Engineer: The target is a winged helix-turn-helix transcriptional regulator from the Terrabacteria group.

Target sequence: MPKRQDDVLSGVLNDVLADKIIEVIQNDPKITQVELVKILNIPYRSLQRKMDEMKDSGRIERIGGKRYGHWKINE

Starting antibody Fv, with each chain numbered sequentially: VH: EVQLVESGGGLVQPGGSLRLSCAASGFIILIDDVHWVRQSPGKGLEWVARILAIFGLIRYADSVKGRFTISADTSKNTAYLQMNSLRAEDTAIYYCSRQPRGPGPYLDYWGQGTLVTVSS VL: DIQMTQSPILLSASVGDRVTITCRASQDINNRLAWYQQRTNGSPRLLIYSTNKLHSGVPSRFSGSRSGTDFTLTISSLQPEDIADYYCQQYNRWPLTFGAGTKVEIK

Analyst: All the structures and binding outcomes here are computed predictions, not measurements.

Engineer: The first mutant pairs heavy-chain L57Y with light-chain N92F. Leu57 rests against target Lys20, Ile39 and Leu40, while Asn92 only grazes target Gln26 and Asn27. What happens?

Analyst: The pair is predicted to strengthen binding, and both changes carry forward. Tyr57 keeps leucine's partners and adds target Val24, Phe92 settles against Gln26, and heavy-chain Pro105 meets target Glu23. The larger rings probably cover more surface, though neither can take the credit alone.

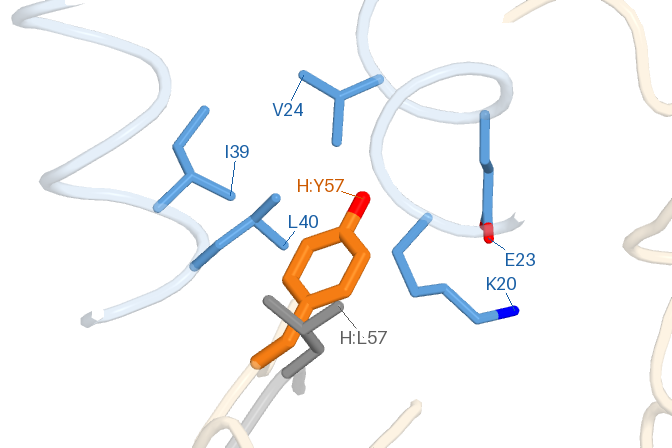
Heavy-chain L57Y, with the old side chain gray, the new one orange, and target Lys20, Glu23, Val24, Ile39 and Leu40 blue. The close-ups each come from a single predicted structure, whose polar contacts are dashed; some don't hold up in repeat predictions, and the text doesn't count them.

Engineer: Heavy-chain Arg101, in CDR-H3, now forms a salt bridge with target Asp15. What about R101N?

Analyst: It is expected to hurt badly, and no reliable complex emerges. Asparagine is shorter and neutral, so it plausibly gives up an attraction to this acidic stretch of the target helix.

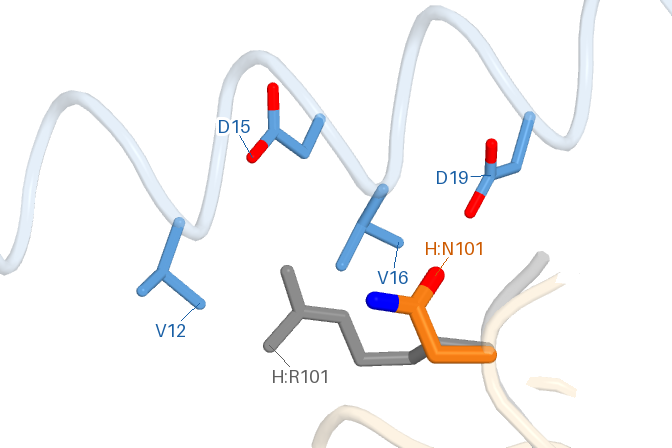
Heavy-chain R101N, overlaid on the earlier design's pose, near target Val12, Asp15, Val16 and Asp19.

Engineer: Next come heavy-chain I31L and light-chain F92L. Ile31 brushes target Val12, Leu13 and Val16, and Phe92 lies against target Gln26.

Analyst: The calculation strongly disfavors this mutant and cannot place it with confidence. Losing the ring against Gln26 could matter, as could the altered branching at position 31, but the effects cannot be separated.

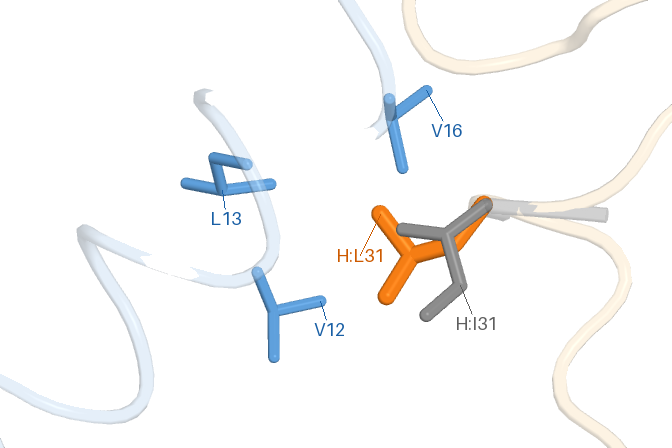
Heavy-chain I31L, superimposed on the earlier pose, beside target Val12, Leu13 and Val16.

Engineer: How does heavy-chain Y57R fare? Tyr57, in CDR-H2, contacts target Lys20, Val24, Ile39 and Leu40.

Analyst: It is predicted to bind far more weakly, with no dependable pose. A positive charge is probably a poor match for a largely hydrophobic patch that includes a lysine.

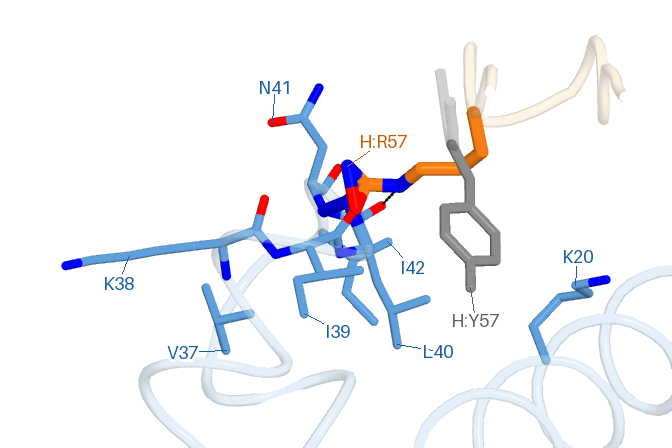
Heavy-chain Y57R, with target residues including Lys20, Lys38, Ile39 and Leu40.

Engineer: Nearby, heavy-chain Phe55 nestles against target Val16, Leu17, Lys20, Leu40 and Ile42, with a backbone hydrogen bond to Asn41. What does F55D do?

Analyst: It is expected to weaken binding greatly, leaving the binding position uncertain. Aspartate removes a broad nonpolar surface, and burying its charge among those side chains would likely be costly.

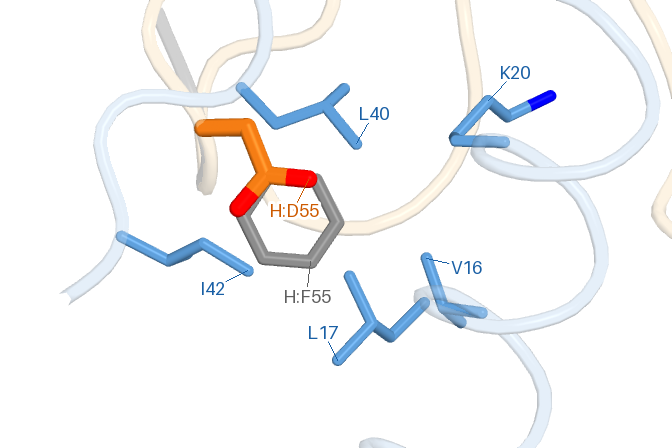
Heavy-chain F55D, placed on the earlier pose, among target Val16, Leu17, Lys20, Leu40 and Ile42.

Engineer: Take heavy-chain Y57S with light-chain N30M. Tyr57 covers the target patch around Val24 and Ile39, whereas Asn30 hardly reaches target Glu75.

Analyst: This is expected to be a much weaker binder, and it has no trustworthy pose. Serine is probably too small and polar to cover the patch, although the methionine may contribute too.

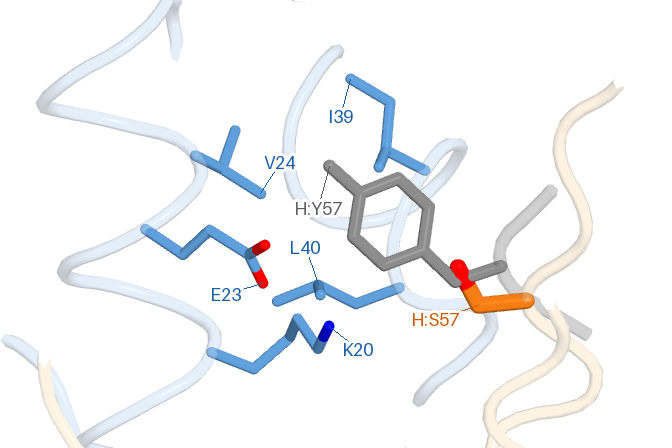
Heavy-chain Y57S beside target Lys20, Glu23, Val24, Ile39 and Leu40.

Engineer: In CDR-L1, light-chain Arg32 leans on target Gln26 and makes a salt bridge with target Glu75. And R32Q?

Analyst: That change is disfavored by the calculation. Gln32 hydrogen-bonds to Gln26 but loses both the packing and the salt bridge. An exposed hydrogen bond, which competes with water, may be a poor exchange for close packing on Gln26.

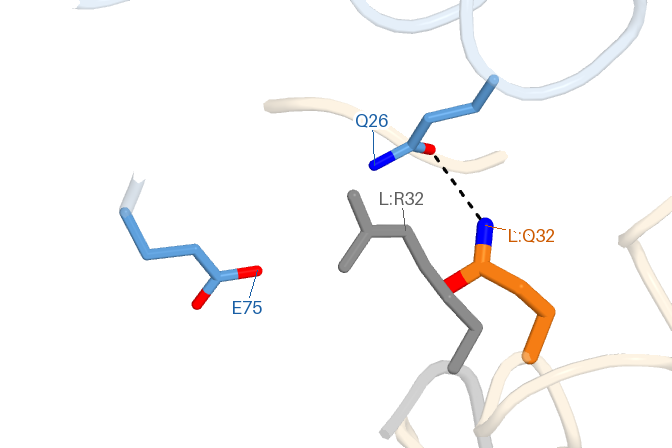
Light-chain R32Q with target Gln26 and Glu75.

Engineer: Heavy-chain Gly56 sits between the aromatic residues of CDR-H2 and makes only glancing contact with target Asn41. What about G56M?

Analyst: It is expected to help, and joins the best design so far. Met56 makes a backbone hydrogen bond to Asn41, although heavy-chain Pro105 leaves target Glu23 and light-chain Arg32 loses its bridge to target Glu75. Since the new bond uses the backbone, replacing flexible glycine may work by steadying the loop.

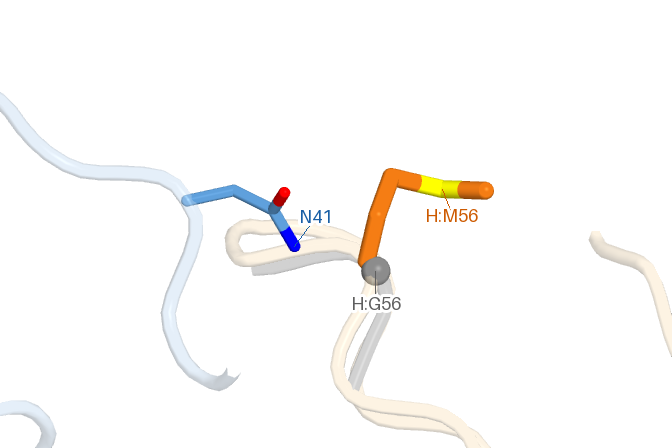
Heavy-chain G56M next to target Asn41.

Engineer: Now consider heavy-chain F55L with light-chain R93F. Phe55 occupies the hydrophobic patch around target Leu17 and Leu40. Arg93 lies against target Asn27 and hydrogen-bonds to the backbone of Gln26 and Asn27.

Analyst: Together they are predicted to weaken binding sharply. Leu55 retains only target Lys20 and the backbone bond to Asn41, while Phe93 scarcely meets Asn27. Heavy-chain Ile31 gains target Val12, and light-chain Arg32 regains target Glu75, but that apparently cannot offset the lost packing and hydrogen bonds. Either change could dominate.

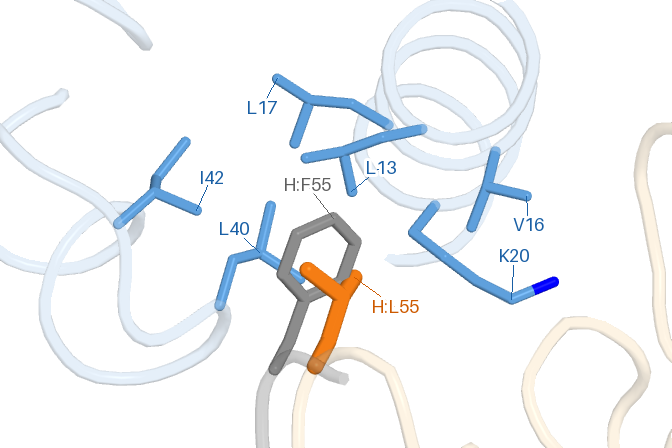
Heavy-chain F55L among target Leu13, Val16, Leu17, Lys20, Leu40 and Ile42.

Engineer: What of heavy-chain Y57D, replacing the ring that touches target Lys20, Val24, Ile39 and Leu40?

Analyst: It is heavily disfavored, and the calculation finds no convincing complex. Even with Lys20 nearby, aspartate goes the way of arginine and serine, suggesting that this site needs nonpolar bulk more than either charge.

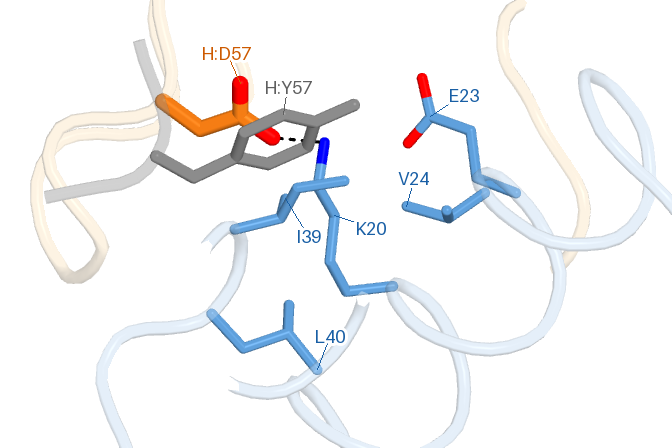
Heavy-chain Y57D facing target Lys20, Glu23, Val24, Ile39 and Leu40.

Engineer: Light-chain F92D and R93K both fall in CDR-L3. Phe92 rests on target Gln26 and makes a backbone hydrogen bond to it, while Arg93 holds the backbone of target Gln26 and Asn27.

Analyst: The mutant is predicted to bind more weakly. Asp92 only skims those residues, and Lys93 keeps just the bond to the Asn27 backbone. Both the missing ring and lysine's more limited ability to bridge acceptors could be responsible.

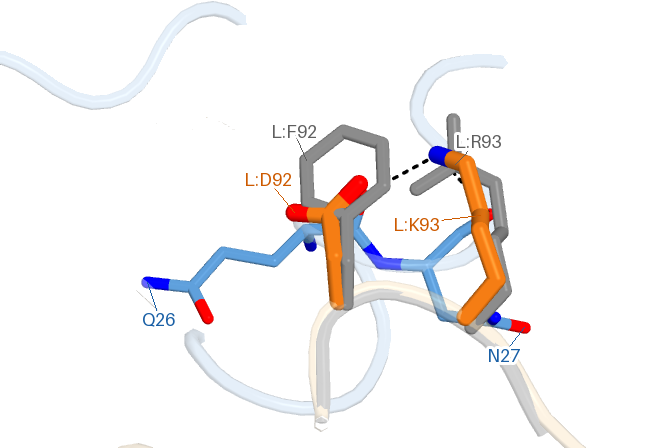
Light-chain F92D and R93K beside target Gln26 and Asn27.

Engineer: How about heavy-chain M56A and Y57L together? Met56 has its backbone bond to target Asn41, and Tyr57 spans target Lys20, Val24, Ile39 and Leu40.

Analyst: They are expected to hurt. Ala56 barely reaches Asn41, and Leu57 keeps only Lys20 and Ile39. Heavy-chain Phe55 also loses target Leu40, and light-chain Phe92 loses its bond to target Gln26, so the smaller pair may shift how the whole antibody sits.

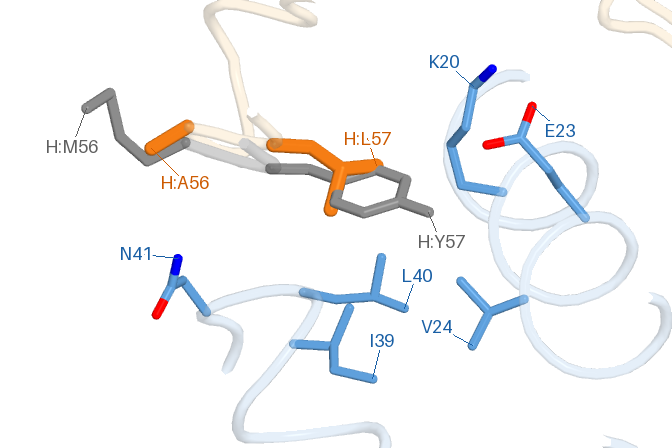
Heavy-chain M56A and Y57L with target Lys20, Glu23, Val24, Ile39, Leu40 and Asn41.

Engineer: Another mutant combines heavy-chain G104T and light-chain R32M. Gly104 has no stable target contact at this stage, while Arg32 both presses against target Gln26 and hydrogen-bonds to it.

Analyst: This one is predicted to bind more tightly and becomes the best design so far. Thr104 just brushes target Glu23, and Met32 preserves the packing on Gln26 without the hydrogen bond. In the heavy chain, Tyr57 gains a hydrogen bond to target Glu23, Pro103 meets target Asp19, and the Gly102 backbone switches from target Asp19 to Lys20. Threonine may reshape CDR-H3 while methionine supplies packing that glutamine lacked, but their shares are unknown.

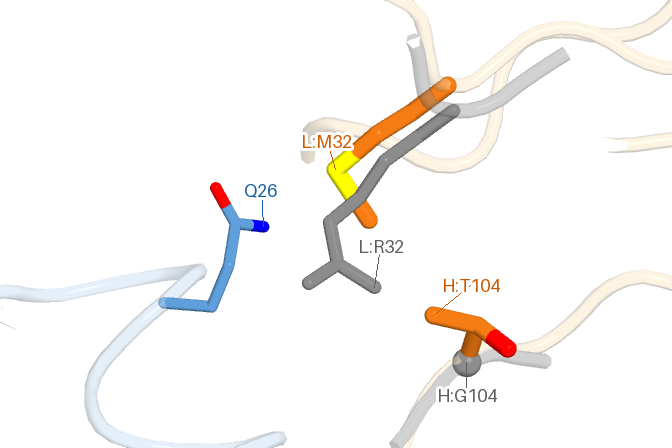
Light-chain R32M and heavy-chain G104T, shown with target Gln26.

Engineer: Heavy-chain Arg59 lightly touches target Val24, Asn27 and Ile39. What does R59W give?

Analyst: A much weaker binder is expected. Trp59 finds no lasting contact, and heavy-chain Tyr57 loses its bond to target Glu23, though heavy-chain Gly102 regains target Asp19. The bulky ring may disturb its neighbors, but the contacts do not fully explain so large an effect.

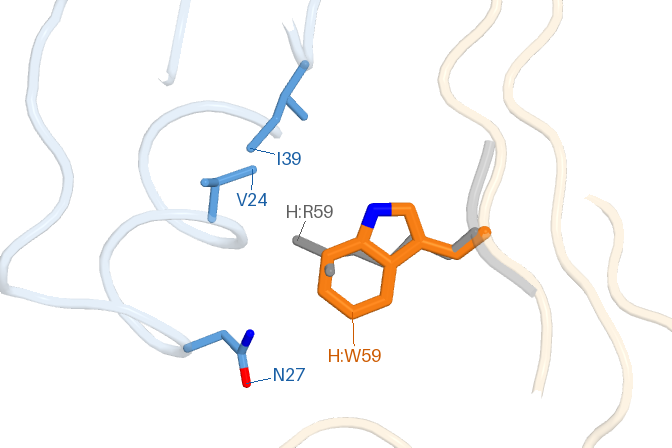
Heavy-chain R59W near target Val24, Asn27 and Ile39.

Engineer: In CDR-H1, heavy-chain Asp33 forms a salt bridge with target Lys20, close to the like charge of target Glu23. What about D33E?

Analyst: It is predicted to weaken binding. Glu33 keeps both relationships, and heavy-chain Gly102 and Pro105 pick up target Asp19 and Glu23, respectively. However, heavy-chain Phe55 loses Lys20, and Tyr57 loses target Leu40 and its bond to Glu23. The extra length probably nudges the target away from those rings.

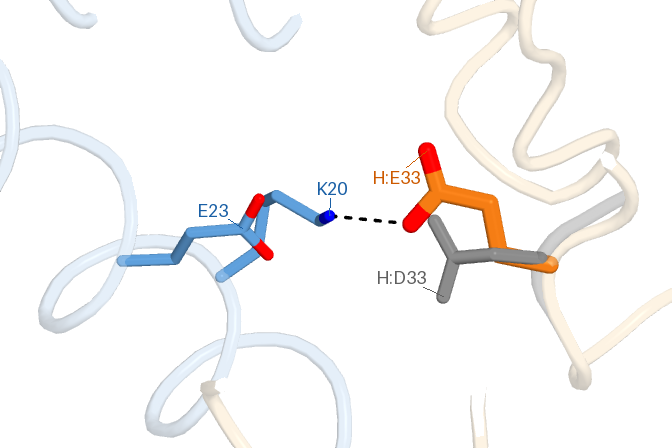
Heavy-chain D33E with target Lys20 and Glu23.

Engineer: Heavy-chain Gly102 hydrogen-bonds through its backbone to target Lys20. How does G102L compare?

Analyst: The calculation disfavors it strongly. Leu102 makes no consistent contact, and the bond from heavy-chain Tyr57 to target Glu23 disappears. The loop may need a backbone shape, or a close approach, that glycine allows.

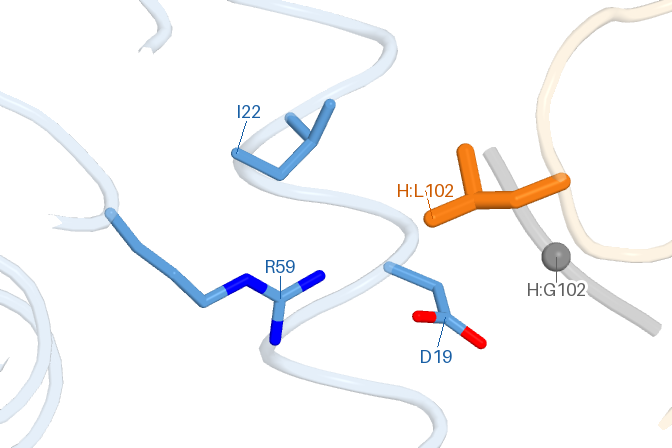
Heavy-chain G102L with the target's Asp19, Ile22 and Arg59.

Engineer: And heavy-chain I31L with heavy-chain P103R? Ile31 grazes target Val12 and Val16, and Pro103 sits against target Asp19, Ile22 and Glu23.

Analyst: The pair is expected to hurt considerably. Leu31 stays marginal, while Arg103 keeps Asp19 and Ile22, loses Glu23 and gains no salt bridge. Losing proline's rigidity is a plausible cause, but I31L appears in two disfavored pairs and never alone, so it may share the blame.

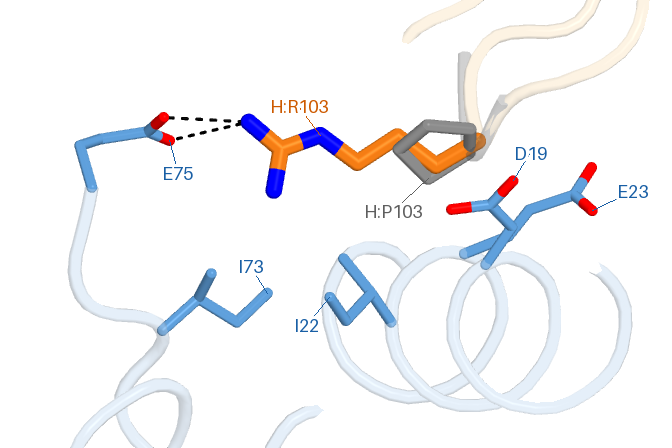
Heavy-chain P103R amid target Asp19, Ile22, Glu23, Ile73 and Glu75.

Engineer: Which design is best overall?

Analyst: It carries heavy-chain G56M, L57Y and G104T with light-chain R32M and N92F. It is predicted to bind far more tightly than the starting antibody, with a confidently modelled interface.

Its sequence is: VH: EVQLVESGGGLVQPGGSLRLSCAASGFIILIDDVHWVRQSPGKGLEWVARILAIFMYIRYADSVKGRFTISADTSKNTAYLQMNSLRAEDTAIYYCSRQPRGPTPYLDYWGQGTLVTVSS VL: DIQMTQSPILLSASVGDRVTITCRASQDINNMLAWYQQRTNGSPRLLIYSTNKLHSGVPSRFSGSRSGTDFTLTISSLQPEDIADYYCQQYFRWPLTFGAGTKVEIK

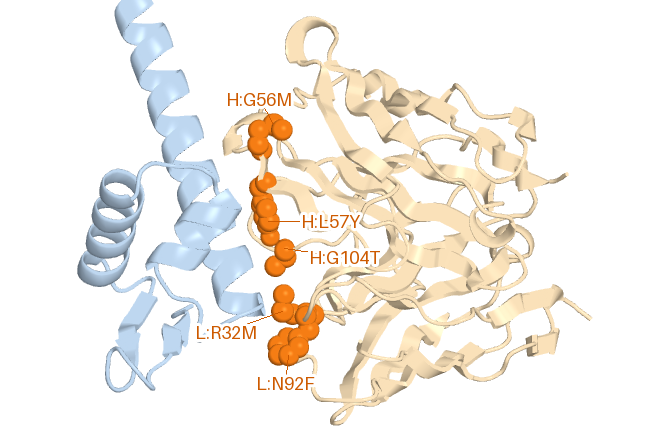
The whole final complex, with the target pale blue, the binder pale orange and side chains that differ from the start as orange spheres.

Engineer: So what does this target want from a binder?

Analyst: The predictions favor aromatic rings at heavy-chain 55 and 57, covering target Val16, Leu17, Val24, Ile39, Leu40 and Ile42, with methionine preferred to glycine between them. Heavy-chain Asp33 and Arg50 pair with target Lys20 and Glu23, and at position 33 length appears to matter even when charge is kept.

In CDR-H3, they favor keeping Gly102 and Pro103 against the target helix, along with Arg101, although its salt bridge is absent from the final model. At target Gln26 and Asn27, they favor packing from light-chain Met32 and Phe92, with hydrogen bonds from Arg93 and the Trp94 backbone. Much of that light-chain evidence comes from paired changes.

They disfavor charged or small polar side chains on the hydrophobic patch, leucine in place of heavy-chain Gly102, and tryptophan at heavy-chain 59, even though that position hardly touches the target.